A site built largely from loops poses an awkward chemical problem: a binder must cover nonpolar side chains while giving the backbone groups and charges between them a partner or access to water. The target here, a DUF192 domain-containing protein from Pseudomonadota, presents such a surface.

Target sequence: MFRRAAIVGLYFVVVSGVADQGPRADCSSDASFWVAMKEVWVEFSAEEEKPLVLAAWIAKSPEQRARGFQGVCPGLVIERSLLFSFPAPVHANFHMTGVALPLDIVFMDVSRQVIDIQRMTLQESNQPTRYYRPNTEFYFALEAVAGRLDQLRRNPGLWRMRVSNRSH

The starting design is a helical minibinder of 85 residues: MEKVKVEKFVKRILKKKKEEGKFKERLKNEDSAYKLYQELYGMLVVELFKSGQLTDKTFNEKIKDYQKELEKYAEEEFKKLKKEF

A model of the two together, with the target as the first chain:
Amino acid sequence: MFRRAAIVGLYFVVVSGVADQGPRADCSSDASFWVAMKEVWVEFSAEEEKPLVLAAWIAKSPEQRARGFQGVCPGLVIERSLLFSFPAPVHANFHMTGVALPLDIVFMDVSRQVIDIQRMTLQESNQPTRYYRPNTEFYFALEAVAGRLDQLRRNPGLWRMRVSNRSH
Amino acid sequence: MEKVKVEKFVKRILKKKKEEGKFKERLKNEDSAYKLYQELYGMLVVELFKSGQLTDKTFNEKIKDYQKELEKYAEEEFKKLKKEF
């Protein structure tokens, strides 16, 4: 003898008060961690292309790399890119937990040649963490607000990065 | 920069995307407006910052109202576009 239980969970999903299904809304205006990082100019160049120049913070320490743009309000994400520099080739995964805006991420090899570019979407609070990585090892990655790296997207492999100090 | 109104923003961006040629194909495979909403959200926030309608100090306070408007208009336009297929 088999009895079917009533489906109650589906009813609550439909009727319960709506949590915002959109991107994460809350952020911290405390920028002290990020503004303490060294600032650099990042230039992407390719033959017969107009260079793309970005202001960036450089994340060299494990703590800086792990923090990324997590928890910071959108103004800083819009104002600066974030350059990840690794001391050796890595297979590191990137994620969007706690990140306020969608990002583009570009990956580069030891020669600073672009090897991949991906769009990272906002992480849903009730979903498993989505991870992003290229198919190969990399030495550098740069995060920028989505759209800022669009110039690179048509032919990513043509581009090479150069980094220089930001000074007076 | 001109003050950003969410409904006009949504219509402007979708007009531009229709002109790009691959937009209809992407939408045929979408069951909901959610991916469209995510794409528009990032663009909207950037424009609201550029116009001065949002700052880091006001973001947590004001963003929920903009999100509510964006969800409304993105869903309305998504439904219209799905009917065109």

It meets the target through its third and fourth helices. All structures and binding effects described here are computed estimates that only experiments could confirm.

## Position 38

What does histidine in place of the binder's Gln38 do?

Predicted affinity decreases sharply from that of the starting design. Gln38, on helix 3, hydrogen-bonds to the backbone of target Leu122, whereas the histidine candidate cannot be placed reliably. A rigid ring may be unable to match the reach of glutamine's flexible amide.

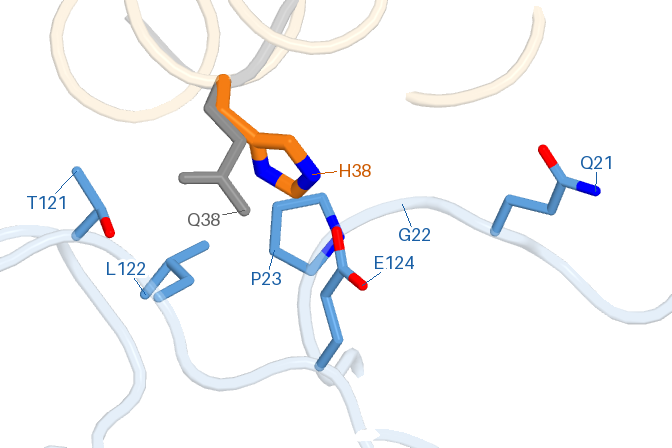
Histidine (orange) in place of binder Gln38 (gray), with target residues including Thr121 and Leu122 in blue. In every panel, a dashed line is a polar contact in that particular model; the text goes by what most predictions agree on, which may be fewer bonds.

## Positions 56 and 59

How does the binder fare with methionine in place of Asp56 and tryptophan in place of Phe59?

It ranks far lower. On helix 4, Asp56 touches target Cys73 and hydrogen-bonds to the Gly75 backbone, while Phe59 lies against target Cys27 and Pro74. The double mutant has no dependable binding geometry, and neither mutation can be blamed separately.

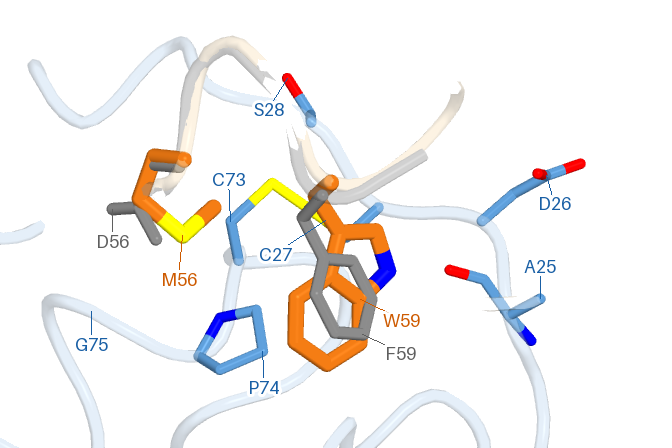
Methionine and tryptophan in place of binder Asp56 and Phe59, near target Cys27, Cys73, Pro74 and Gly75.

## Position 49

What follows from arginine in place of Phe49 on binder helix 3?

The mutation is predicted to be severely damaging. Phenylalanine covers target Pro74, Gly75 and Ile78, and with arginine the arrangement of the complex becomes uncertain. This largely nonpolar patch probably offers little compensation for burying a charge.

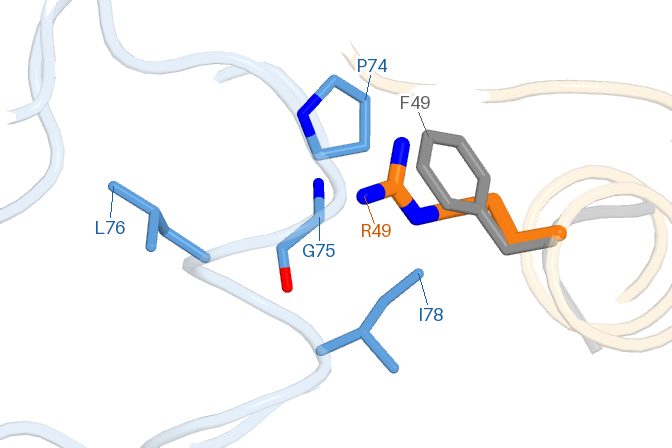
Arginine in place of binder Phe49, beside target Pro74, Gly75 and Ile78.

## Position 41

How does tryptophan in place of the binder's Tyr41 compare?

Predicted affinity is much lower. The helix 3 tyrosine rests on target Leu122, but no trustworthy placement emerges with tryptophan. Both are aromatic, so the larger ring or the missing hydroxyl may be responsible.

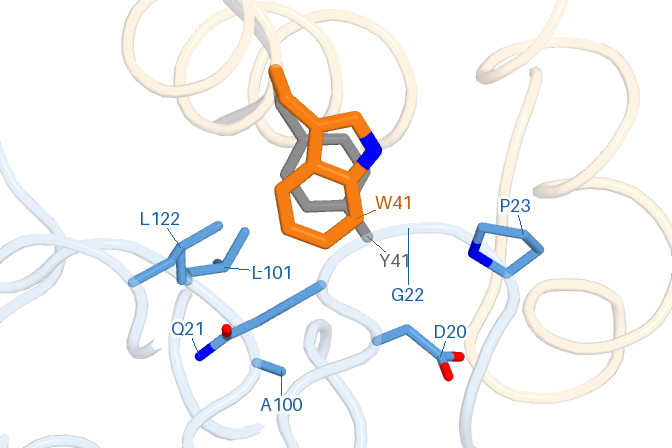
Tryptophan in place of binder Tyr41, near target Pro23, Leu101 and Leu122.

## Positions 45 and 49

What if binder helix 3 carries phenylalanine in place of Val45 and leucine in place of Phe49?

This candidate ranks far below the starting design. Val45 meets target Pro74 and Leu101, next to the patch under binder Phe49, while the new contacts are too uncertain to describe. Both positions stay hydrophobic, suggesting a problem of shape at one or both.

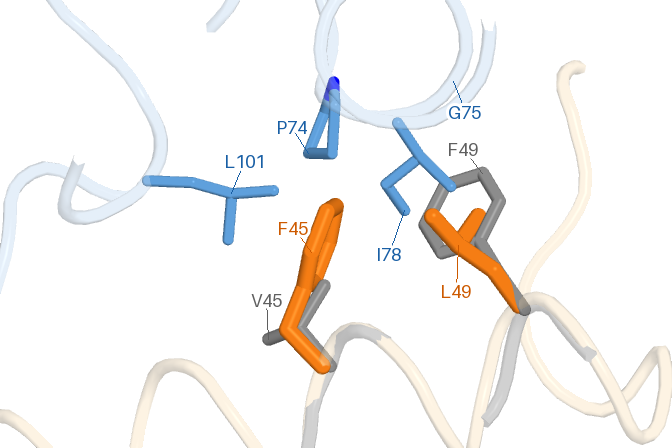
Phenylalanine and leucine in place of binder Val45 and Phe49, with target Pro74, Ile78 and Leu101.

## Position 26

What is the effect of aspartate in place of Arg26 on binder helix 2?

Predicted affinity increases greatly, making this the best design so far, and Asp26 is carried forward. Neither residue keeps a steady hold on the target, although the binder shifts position. Direct contacts do not explain the gain; the charge reversal might act through longer-range electrostatics or the binder's own structure.

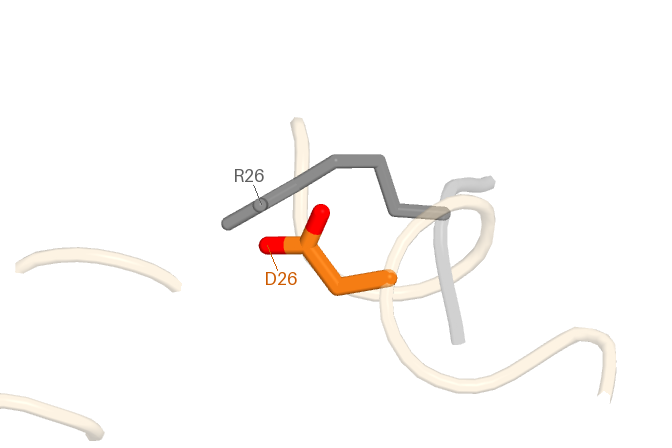
Aspartate in place of binder Arg26, with no target residue near enough to draw.

## Position 78

Where does tyrosine in place of the binder's Phe78 rank?

It is about level with the best design so far and is not kept. The helix 4 ring trades target Leu10 for Phe12, while binder Ala74 and Glu75 pick up target Phe12 and Val13, respectively. Either aromatic side chain seems to suit this nonpolar stretch.

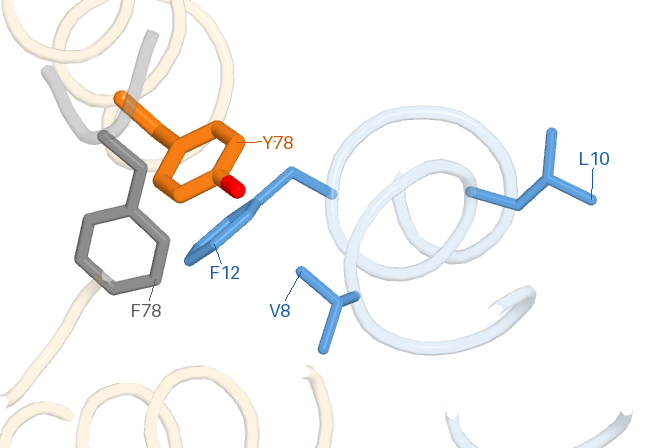
Tyrosine in place of binder Phe78, near target Val8, Leu10 and Phe12.

## Position 56

What happens with tyrosine in place of the binder's Asp56?

Predicted affinity decreases steeply. Aspartate sits against target Cys73 and bonds to the Gly75 backbone, whereas the tyrosine candidate finds no convincing placement. A short carboxylate is well suited to accepting a backbone hydrogen bond, and a bulky phenol probably cannot reproduce that geometry.

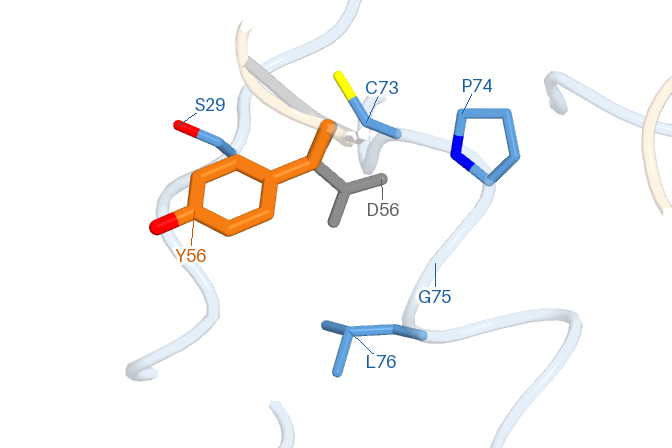
Tyrosine in place of binder Asp56, beside target Cys73, Pro74 and Gly75.

## Position 35

What does arginine in place of Lys35 on binder helix 3 change?

The mutation is predicted to be tolerated, without clear gain, so lysine stays. Lys35 lies near the like charge of target Arg130, while arginine only grazes target Thr121. Keeping the positive charge and adding little contact may explain the similar ranking.

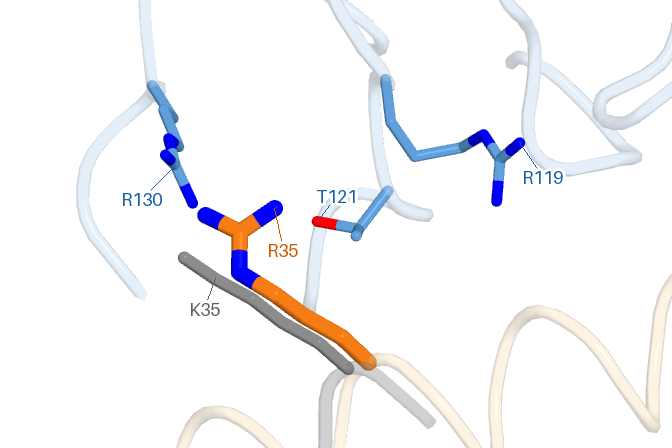
Arginine in place of binder Lys35, with target Arg119, Thr121 and Arg130.

## Position 56

How does isoleucine in place of the binder's Asp56 fare?

It ranks far lower, and its position on the target is unresolved. Isoleucine is more compact than tyrosine, but its side chain cannot hydrogen-bond to target Gly75. Aspartate's polar group therefore seems to matter, beyond its small size.

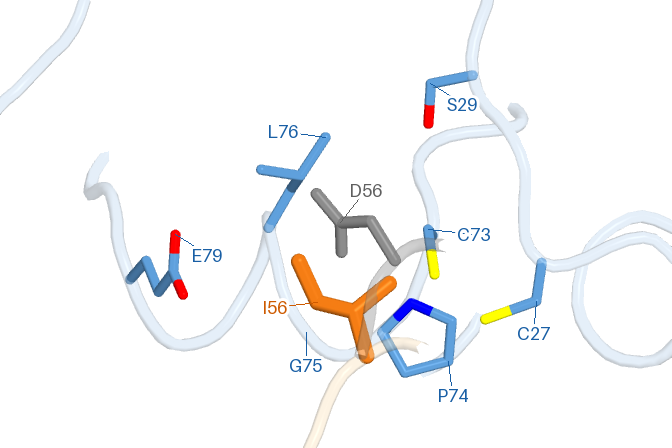
Isoleucine in place of binder Asp56, near target Ser29, Cys73 and Gly75.

## Position 49

What comes of valine in place of the binder's Phe49?

Predicted affinity is far lower. Valine still reaches target Ile78 but loses the ring's contacts with Pro74 and Gly75. Being nonpolar is apparently insufficient without the breadth to span this patch.

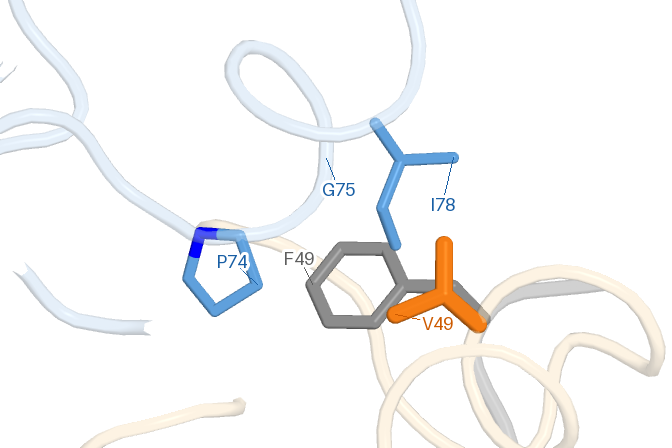
Valine in place of binder Phe49, facing target Pro74, Gly75 and Ile78.

## Position 56

How does the binder respond to arginine in place of Asp56?

This mutation is predicted to be highly damaging. Aspartate's contacts with target Cys73 and Gly75 give way to a poorly defined complex. Arginine is long, positive and a hydrogen-bond donor, so this result, like the others here, suggests a need for a short acceptor.

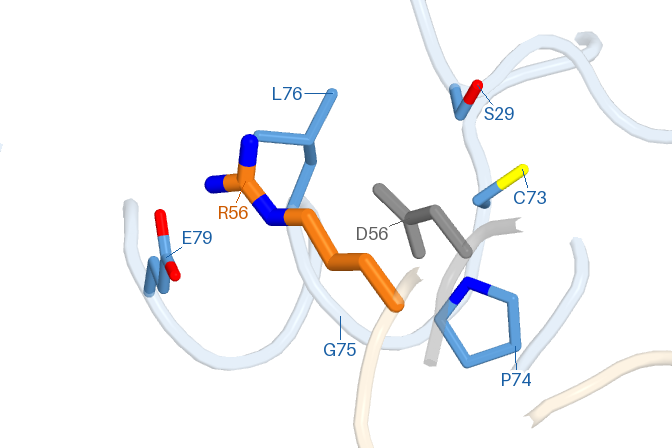
Arginine in place of binder Asp56, with target Cys73, Gly75 and Glu79.

## Position 49

What does threonine in place of the binder's Phe49 bring?

Predicted affinity decreases greatly. Like valine, threonine retains only target Ile78, and a new hydrogen bond from binder Gln38 to target Thr121 does not make up the difference. Both small residues leave target Pro74 and Gly75 without the ring, the likely shared cost.

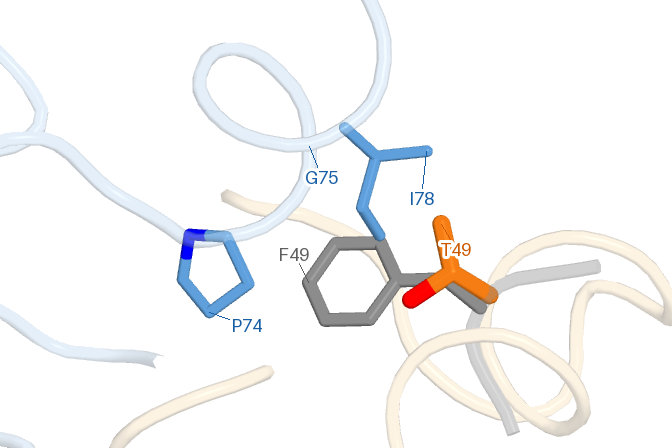
Threonine in place of binder Phe49, beside target Pro74, Gly75 and Ile78.

## Position 42

What is the result of alanine in place of Gly42 on binder helix 3?

The mutation is predicted to be advantageous, and Ala42 joins Asp26 in the best design so far. Glycine only brushes target Leu101 and Pro102, whereas alanine nestles against Pro102 and Ala146. Its methyl group plausibly fills a small gap and may also steady the helix.

The binder moves as well: its Lys17 gains a salt bridge with target Asp150, its Glu30 meets target Ile7, and its Lys35 gains a backbone hydrogen bond with target Arg119. Binder Tyr34 loses its bond to target Glu124, and binder Gln38 and Tyr41 lose their packing against target Leu122. The gain may thus reflect the whole rearrangement.

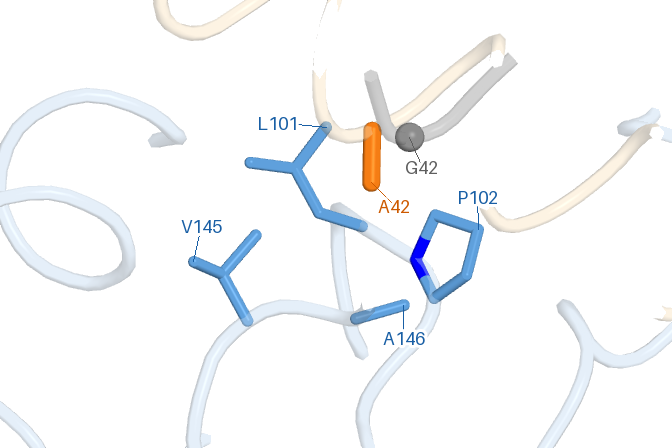
Alanine in place of binder Gly42, among target Leu101, Pro102, Val145 and Ala146.

## Position 59

How does leucine in place of Phe59 on binder helix 4 compare?

It ranks lower, so phenylalanine remains. Leucine keeps the contact with target Pro74 and adds Pro23. Elsewhere, binder Asn60 gains target Ala25 and binder Tyr37 loses target Val14. These exchanges do not clearly explain the drop, though a flat aromatic face may fit proline better.

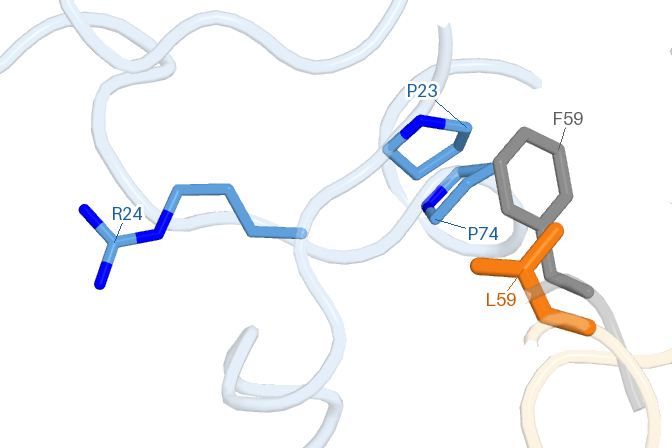
Leucine in place of binder Phe59, near target Pro23, Arg24 and Pro74.

## Position 34

What happens with alanine in place of Tyr34 on binder helix 3?

Predicted affinity is essentially unchanged, and the mutation is not adopted. Tyrosine lies against target Arg4 and Thr121 and bonds to the Gly17 backbone, while alanine scarcely reaches target Val15. Binder Asp31 and Tyr37 also lose target Arg4 and Val14, respectively. New contacts from binder Ala33 and Ala74 to target Tyr11 and Phe12 may compensate, suggesting an adaptable part of the interface.

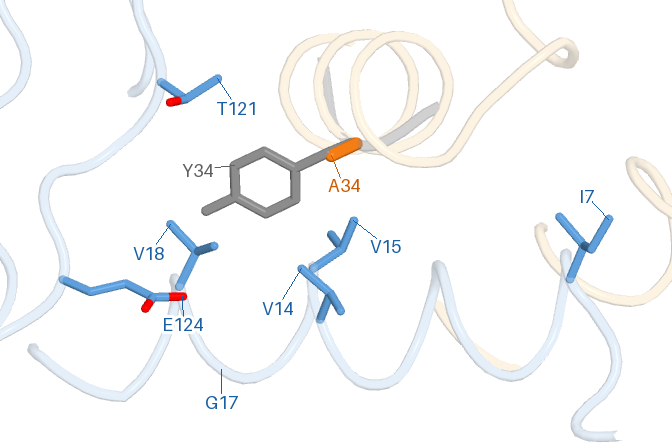
Alanine in place of binder Tyr34, with target Val15, Gly17 and Thr121.

## Positions 22 and 31

What if the binder has glutamate in place of both Lys22 and Asp31?

Predicted affinity is higher, and both mutations are carried forward. Lys22, in a loop, bonds to the backbone of target Arg153, whereas Glu22 has no lasting contact. On helix 3, position 31 switches its salt bridge from target Arg4 to Arg130.

Binder Ala33 and Tyr41 gain target Tyr11 and Leu122, respectively, binder Tyr37 moves from target Val14 to Val15, and binder Tyr34 leaves target Arg4. Glutamate's longer reach at 31 or the more negative charge at 22 could suit this arginine-rich site, but their contributions cannot be separated.

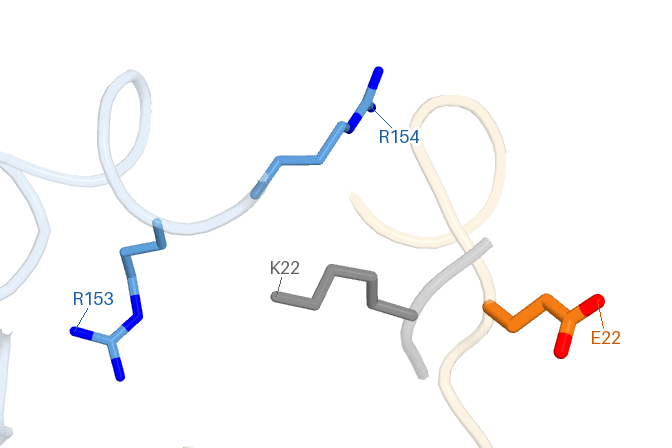
Glutamate in place of binder Lys22, near target Arg153 and Arg154.

## Position 38

Where does phenylalanine in place of the binder's Gln38 rank?

It ranks lower than the best design so far. The ring keeps glutamine's contacts with target Pro102 and Thr121 and leans on Leu122, but cannot hydrogen-bond to that residue's backbone. Binder Phe59 gains target Leu101, while binder Ala33, Lys35 and Glu71 lose interactions with target Tyr11, Arg119 and Val15. Together with the histidine result, this suggests that a well-placed amide is worth more here than a ring.

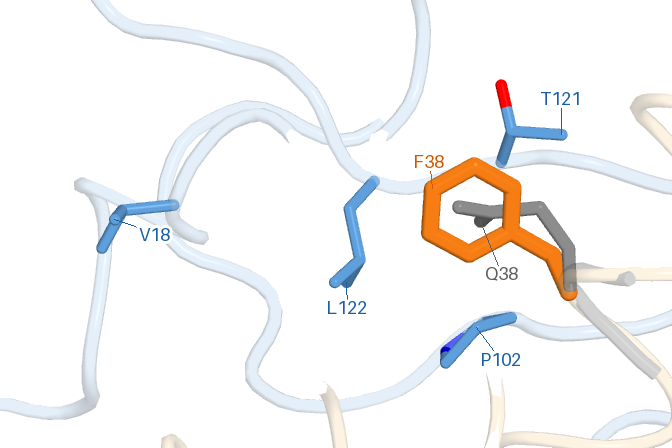
Phenylalanine in place of binder Gln38, among target Val18, Pro102, Thr121 and Leu122.

## What the target favors

The best design overall has aspartate in place of Arg26, alanine in place of Gly42, and glutamate in place of Lys22 and Asp31. It ranks far higher than the start, and its interface is predicted with confidence.

Final sequence: MEKVKVEKFVKRILKKKKEEGEFKEDLKNEESAYKLYQELYAMLVVELFKSGQLTDKTFNEKIKDYQKELEKYAEEEFKKLKKEF

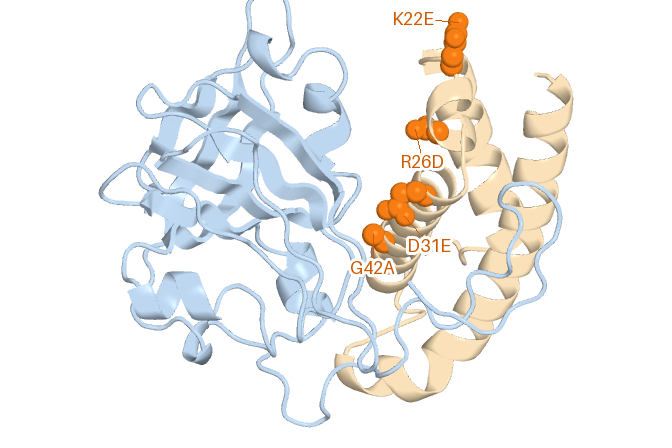
The final complex, with the target pale blue, the binder pale orange and side chains that differ from the start as orange spheres.

The predictions favor a binder anchored on the target's Cys73 to Ile78 segment, with a broad nonpolar ring at binder position 49, aspartate at 56 for the target's Gly75 backbone, and phenylalanine over leucine at 59. Along binder helix 3, they favor glutamine at 38 for the target's Leu122 backbone, tyrosine over tryptophan at 41, and alanine over glycine at 42, against target Pro102 and Ala146.

They also favor acidic residues at binder position 26 and, as a pair, at 22 and 31, although only Glu31 makes a steady target contact. Binder positions 34, 35 and 78 tolerate the one alternative tried at each. The mutations to avoid, on these predictions, are those that shrink or charge the ring at 49, put a bulky, nonpolar or positive side chain at 56, or exchange the amide at 38 for a ring.